# Side-chain swaps in a minibinder against a VapC family toxin

The target was a bacterial VapC family toxin from a type II toxin-antitoxin system.

Target sequence: MIILDTHTLIWFIMNDVKLSNNAKKLVVSSEAVFVSVATLWEIAIKMSIGKLSLDGDFDDLFPAQLLANELKVLPIHVDHLSQVSQLPLHHRDPFDRLIIAQGMVENMPIISRDAAFDAYPVKRIW

Starting binder sequence: SLEGLTLRQLFKIVNQVAVELRRRKKSGKKLSKKEIKENKEMKKLALKALEIYKEKGGPEIVYKKYKKILEAN

All structures and outcomes here reflect a computed prediction of the interface, not a laboratory measurement.

## Trial 1: Arg8→Thr and Lys26→Tyr

Swapping Arg8→Thr and Lys26→Tyr in the binder's first helix was computed to be unfavorable. Two positive charges were removed, but neither version could be placed reliably on the target, so no contact explained the decline. The starting sequence remained the working design.

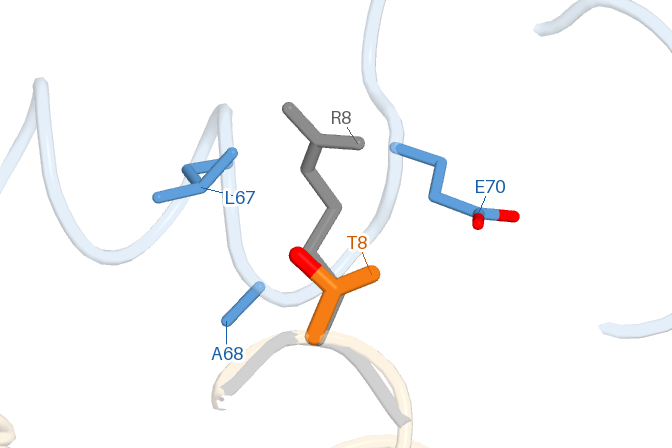
Arg8→Thr is overlaid near target Leu67, Ala68 and Glu70, with the old side chain gray, the new one orange and target residues blue. These views use one predicted model apiece and draw its polar contacts as dashes; the text goes by what most predictions agree on, which may be fewer bonds.

## Trial 2: Arg8→Tyr, Gln16→His and Arg22→Tyr

The combination of Arg8→Tyr, Gln16→His and Arg22→Tyr was computed to be unfavorable and was dropped. Aromatic rings replaced three flexible polar side chains along helix 1. The binder's position stayed uncertain, leaving the cause unknown.

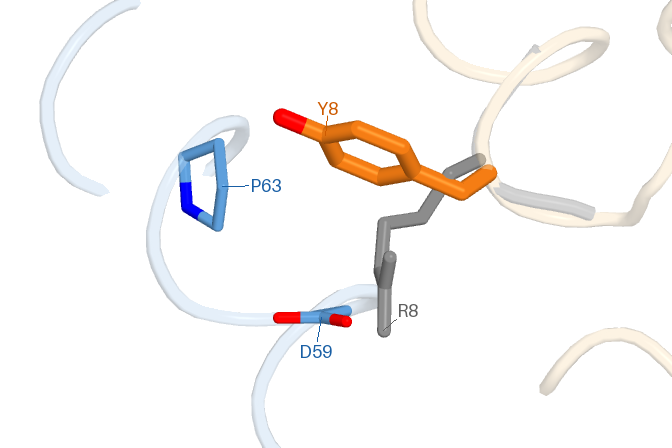
Arg8→Tyr is overlaid beside target Asp59 and Pro63.

## Trial 3: Phe11→Gln and Gln16→Ser

Together, Phe11→Gln and Gln16→Ser gave an unfavorable computed result. Helix 1 lost a hydrophobic ring and had a polar side chain shortened. With no dependable docking before or after, neither swap could be blamed, and neither was kept.

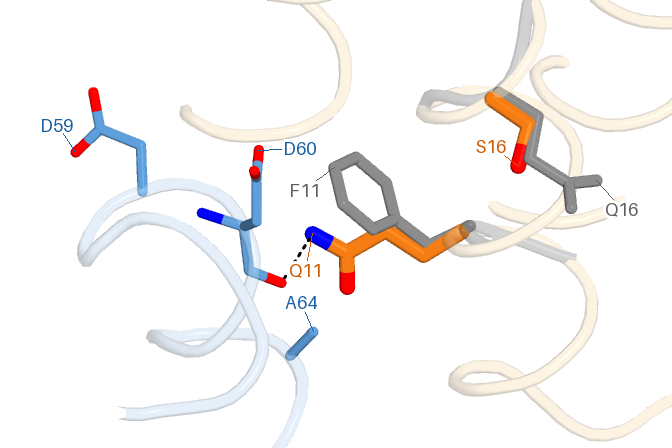
Phe11→Gln and Gln16→Ser are overlaid near target Asp59, Asp60 and Ala64.

## Trial 4: Lys26→Arg

On its own, Lys26→Arg was computed to be neutral and was not adopted. The swap preserved a positive charge on helix 1, and the binder still had no settled place on the target.

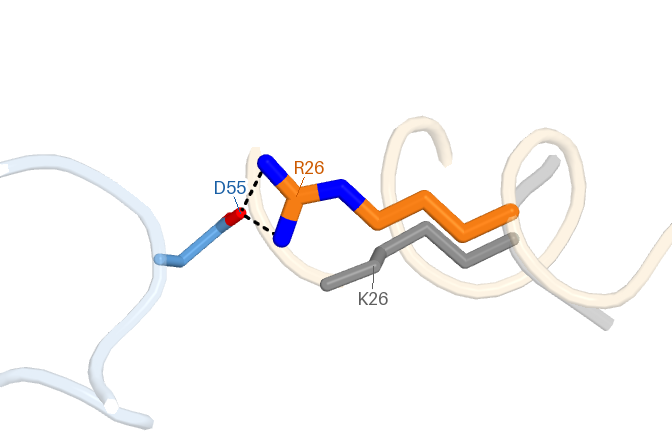
Lys26→Arg is shown with target Asp55.

## Trial 5: Gln9→Val and Phe11→Leu

Pairing Gln9→Val with Phe11→Leu was computed to be unfavorable, so the starting sequence stood. Branched aliphatic groups replaced an amide and an aromatic ring in helix 1, but the complex was too uncertain to reveal why this hurt.

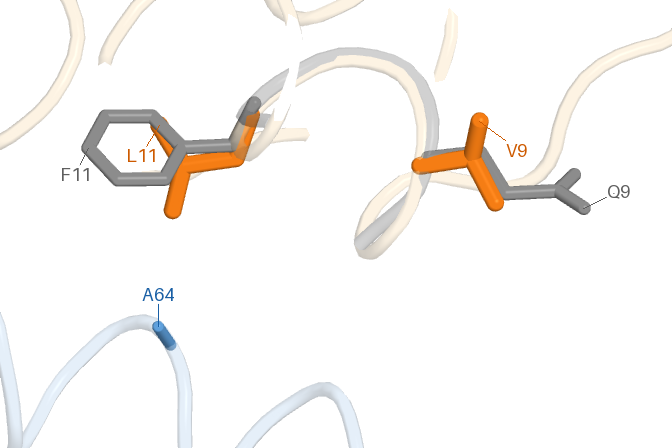
Gln9→Val and Phe11→Leu are overlaid near target Ala64.

## Trial 6: Gln16→Ser and Ile61→Met

The swaps Gln16→Ser and Ile61→Met were computed to be favorable, and both entered the working design. The binder now took up a well-defined position. Its Met61, in helix 3, rested against target Ala64, while Ser16, in helix 1, only grazed target Asn15. Unbranched, flexible methionine may have fitted the target helix more easily than isoleucine, or the small serine may have relieved crowding; their contributions were not separated.

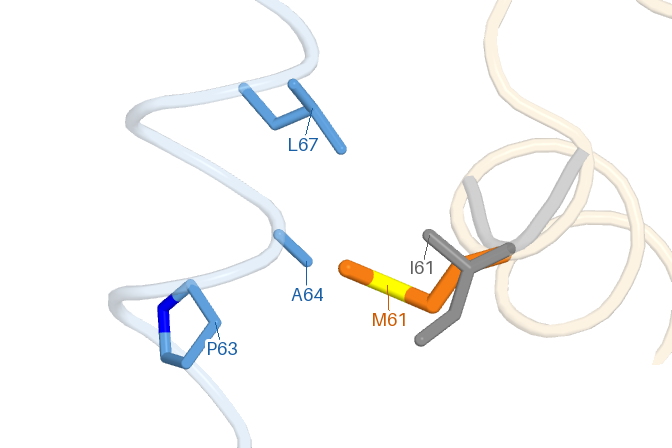
Ile61→Met appears with target Pro63, Ala64 and Leu67.

## Trial 7: Phe11→Leu

The single swap Phe11→Leu was computed to be strongly unfavorable and was discarded. From helix 1, the binder's Phe11 had lain against target Gln65, Ala68 and Asn69; with leucine, the binder lost its defined placement. Since leucine is also hydrophobic, this patch probably depended on the breadth and flatness of the ring.

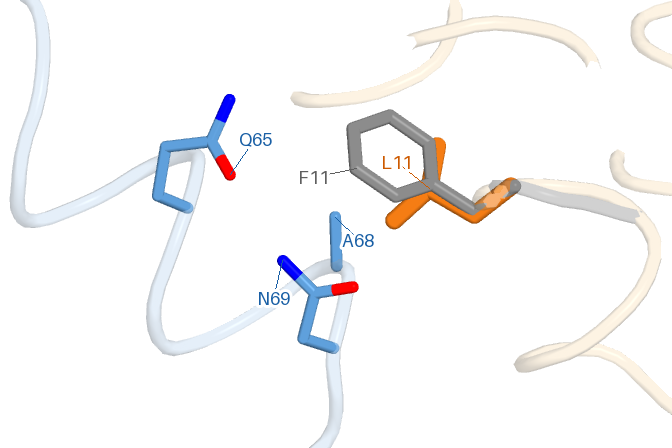
Phe11→Leu is overlaid against target Gln65, Ala68 and Asn69.

## Trial 8: Lys26→Arg

In the new background, Lys26→Arg made no appreciable computed difference. Either side chain formed a salt bridge with target Asp55, suggesting that the charge mattered more than the group carrying it. Elsewhere, hydrogen bonds appeared from binder Lys12 to the backbone of target Phe12 and from binder Ser16 to target Asn15, without net benefit. The working design kept lysine.

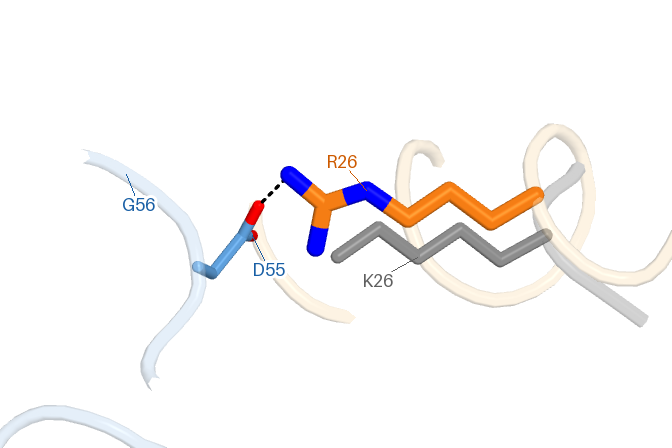
Lys26→Arg is drawn beside target Asp55 and Gly56.

## Trial 9: Asn15→Arg, Arg22→Lys and Met61→Glu

Introducing Asn15→Arg, Arg22→Lys and Met61→Glu was computed to be highly unfavorable, and none was retained. In helix 1, binder Asn15 had hydrogen-bonded to target Gln65 and the backbone of target Ile13, while binder Arg22 had leaned on target Asp55 and formed a salt bridge with it. The variant no longer docked reliably. Arginine may have been too long to replace the amide, or glutamate ill suited to the nonpolar contact with target Ala64.

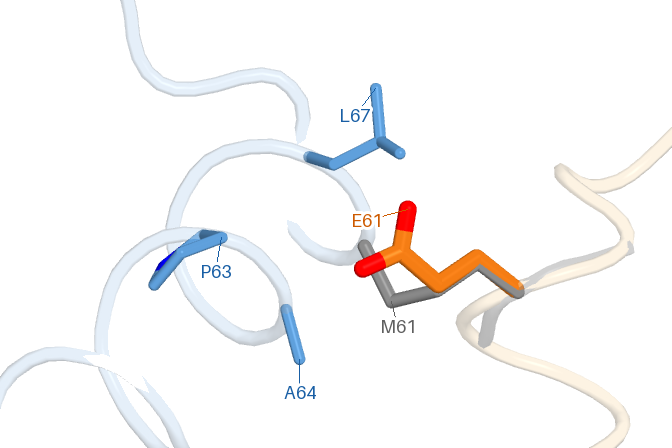
Met61→Glu is overlaid beside target Pro63, Ala64 and Leu67.

## Trial 10: Met61→Val and Tyr66→Thr

Two swaps in helix 3, Met61→Val and Tyr66→Thr, were computed to be markedly unfavorable and were set aside. Binder Met61 had touched target Ala64, and binder Tyr66 had hydrogen-bonded to target Gln65; afterward, no clear arrangement emerged. Both replacements are shorter and β-branched, so they may have fallen short of the target or destabilized the helix.

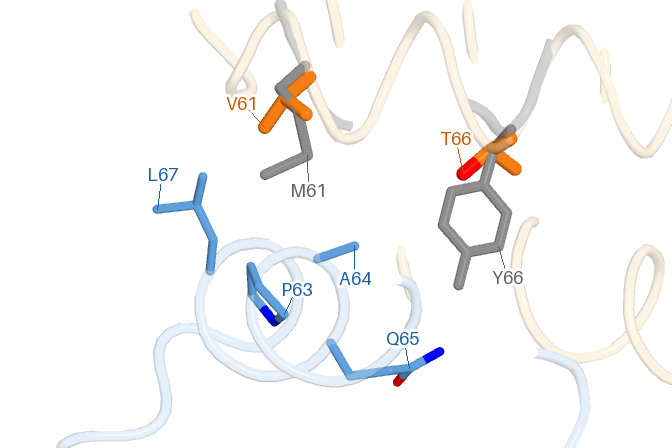
Met61→Val and Tyr66→Thr are overlaid near target Pro63, Ala64, Gln65 and Leu67.

## Trial 11: Val19→Asn, Met61→Lys and Lys65→Leu

For Val19→Asn, Met61→Lys and Lys65→Leu, the computed outcome was strongly unfavorable, leaving the working design unchanged. Val19, in binder helix 1, had nestled against target Met14 and Asn15. Lys65, in helix 3, had contacted target Ala64 and engaged target Asp60 through a salt bridge and a backbone hydrogen bond. The variant's placement was uncertain. Putting polar groups at the nonpolar positions 19 and 61 was a plausible cause, though no swap was isolated.

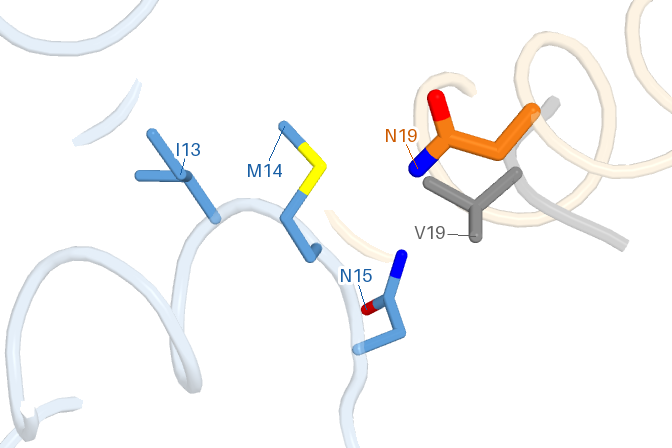
Val19→Asn is shown with target Ile13, Met14 and Asn15.

## Trial 12: Ser16→Ala and Pro59→Asp

Ser16→Ala with Pro59→Asp was computed to be very unfavorable and was not carried forward. Binder Ser16 had merely brushed target Asn15, whereas Pro59, in the loop before helix 3, had sat against target Leu67. The defined docking disappeared. A carboxylate beside that hydrophobic leucine seemed the likelier cause, although loss of the serine hydroxyl could not be excluded.

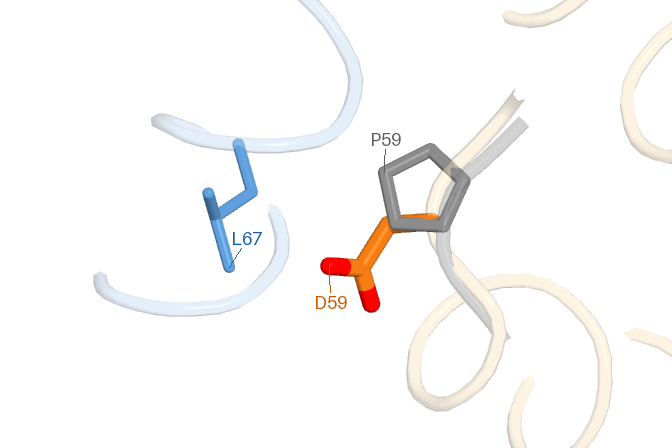
Pro59→Asp appears beside target Leu67.

## Trial 13: Ser16→Tyr, Met61→Ala and Tyr66→His

The set Ser16→Tyr, Met61→Ala and Tyr66→His was computed to be sharply unfavorable and was rejected. It added bulk where the binder had skimmed target Asn15 and shortened the side chains that had reached target Ala64 and Gln65. Either crowding or lost reach might have explained why the binder no longer settled in place.

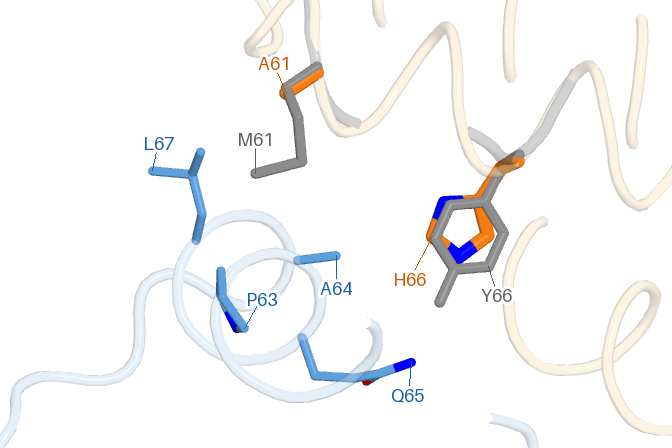
Met61→Ala and Tyr66→His are overlaid beside target Pro63, Ala64, Gln65 and Leu67.

## Trial 14: Lys65→Ile

Lys65→Ile was computed to be roughly neutral, and lysine stayed. Isoleucine still touched target Asp60 but gave up the salt bridge, the backbone hydrogen bond and the contact with target Ala64. Binder Val62 took over from Met61 against that alanine. Binder Lys26 traded its salt bridge with target Asp55 for a hydrogen bond to target Ser53, and binder Lys12 lost contact with target Lys24. The charge at position 65 thus appeared dispensable, perhaps because the interface could readjust.

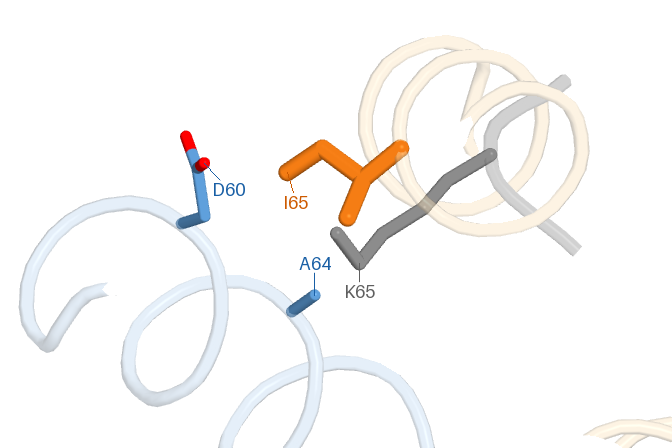
Lys65→Ile is drawn with target Asp60 and Ala64.

## Trial 15: Asn15→Lys and Lys65→His

Combining Asn15→Lys and Lys65→His was computed to be strongly unfavorable, and both were dropped. The original residues had hydrogen-bonded to target Ile13, Gln65 and Asp60, whereas the variant could not be positioned with confidence. Because position 65 had tolerated isoleucine, suspicion fell mainly on the loss of binder Asn15. Its short amide can both donate and accept hydrogen bonds, while lysine, like the arginine tried earlier, is longer and only donates.

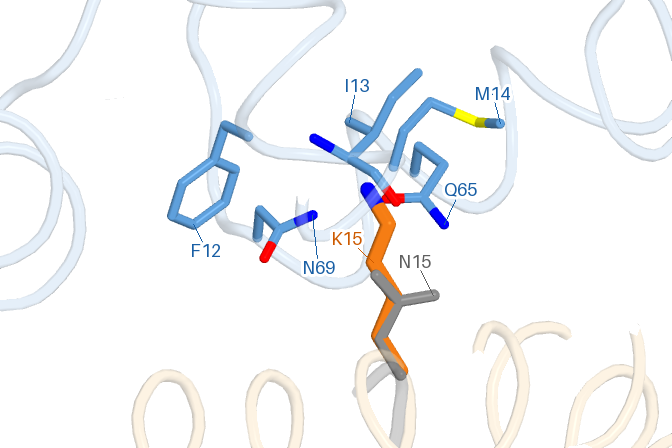
Asn15→Lys is overlaid among target Phe12, Ile13, Met14, Gln65 and Asn69.

## Trial 16: Pro59→Lys

The loop swap Pro59→Lys was computed to be highly unfavorable and was not kept. Proline had contacted target Leu67, and with lysine the complex became ill defined. Both charges had now fared poorly here, aspartate as part of a pair, suggesting that this spot preferred a compact nonpolar residue.

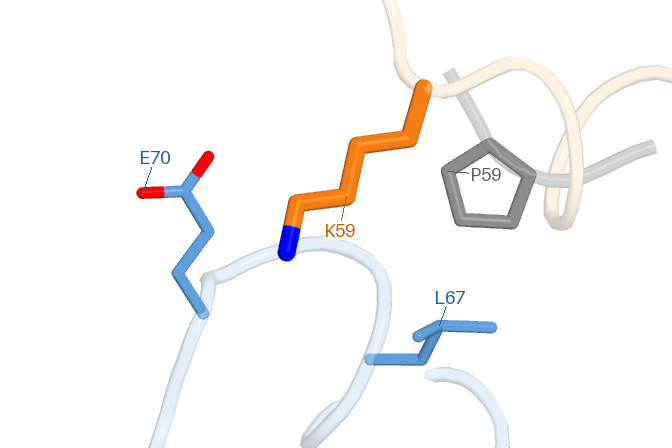
Pro59→Lys is shown near target Leu67 and Glu70.

## Trial 17: Lys12→His, Lys26→Arg and Glu55→Lys

Lys12→His, Lys26→Arg and Glu55→Lys were together computed to be strongly favorable, and all three joined the working design. In helix 1, His12 kept lysine's contacts with target Lys24 and Val28 but lost the contact with target Phe12 and the hydrogen bond to target Asn15. Binder Arg26 preserved the salt bridge to target Asp55. Binder position 55, in helix 2, made no persistent target contact before or after.

These contacts did not explain so large a gain. Lys26→Arg alone had been neutral, which pointed to the other swaps or to the combination. A mostly uncharged histidine may have eased repulsion from target Lys24, and the charge reversal in helix 2 may have acted indirectly.

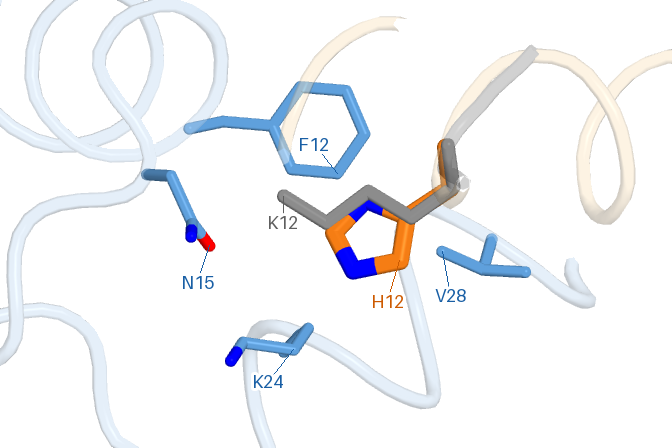
Lys12→His appears with target Phe12, Asn15, Lys24 and Val28.

## Trial 18: Ile36→Lys

The computed effect of Ile36→Lys was neutral, and the working design retained isoleucine. Neither side chain at this helix 2 position consistently reached the target, which probably explained why adding a charge mattered so little.

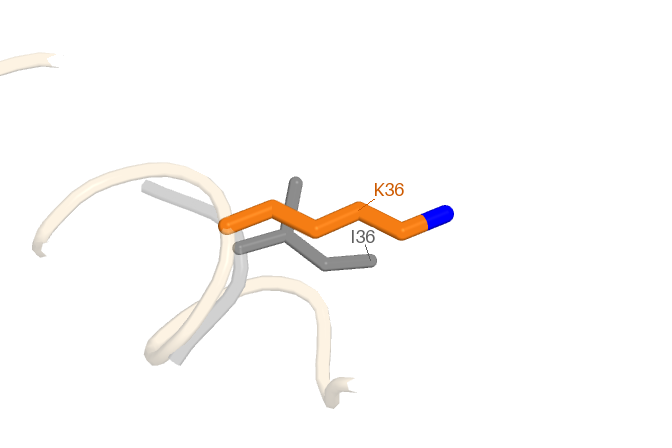
Ile36→Lys is shown with no target residue near enough to draw.

## Trial 19: Pro59→Ala

Pro59→Ala was computed to be favorable and was adopted. Alanine maintained the loop's contact with target Leu67, consistent with a preference for small nonpolar groups over aspartate or lysine. Meanwhile, binder Arg8 gained a hydrogen bond to the backbone of target Val27 and contacts with target Ser29 and Glu70, while giving up its packing against target Val28 and its bond to the backbone of target Asn69. Removing proline's ring constraint may have let the binder settle differently.

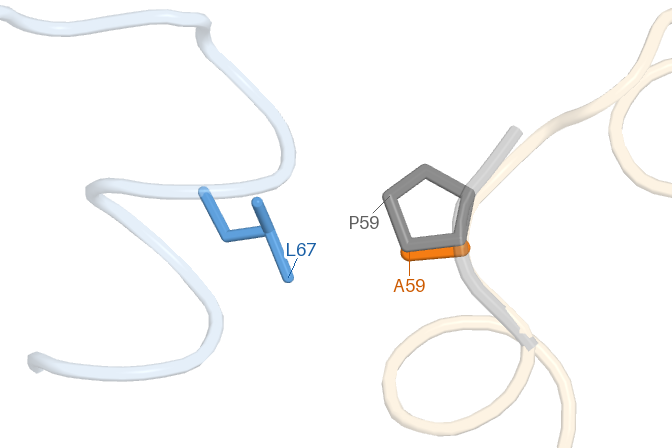
Pro59→Ala is drawn beside target Leu67.

## The resulting design

The best design carried Lys12→His, Gln16→Ser, Lys26→Arg, Glu55→Lys, Pro59→Ala and Ile61→Met. It was computed to be far more favorable than the start, and its interface was predicted with confidence.

Final binder sequence: SLEGLTLRQLFHIVNSVAVELRRRKRSGKKLSKKEIKENKEMKKLALKALEIYKKKGGAEMVYKKYKKILEAN

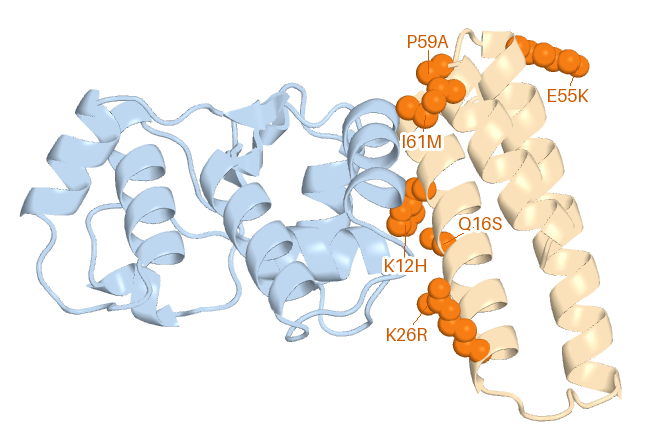
The whole final complex is shown with the target pale blue, the binder pale orange and side chains that differ from the start as orange spheres.

## What the predictions favored against this target

Binder helix 1 carried much of the modelled interface. The predictions favored an aromatic ring at position 11, against target Gln65, Ala68 and Asn69, and probably a short amide at 15, bridging the target's Ile13 backbone and Gln65. Either lysine or arginine served at 26, opposite target Asp55, which binder Arg22 also engaged. Histidine at 12, small serine at 16 and nonpolar valine at 19 were supported only by combined swaps. Binder Arg8 hydrogen-bonded to the backbones of target Val27, Val28 and Ser30 and formed a salt bridge with target Glu70, but was never varied alone.

The loop and helix 3 presented nonpolar side chains to target Ala64, Leu67 and Ala68: small alanine at binder position 59, flexible methionine at 61 and valine at 62. Binder Tyr66 added a hydrogen bond to target Gln65, while position 65 accepted lysine or isoleucine.

The clearest swaps to avoid were Phe11→Leu and Pro59→Lys, each strongly unfavorable alone. With less certainty, the predictions also disfavored long cations at 15, aspartate at 59, charged or shortened side chains at 61, and smaller replacements for Tyr66.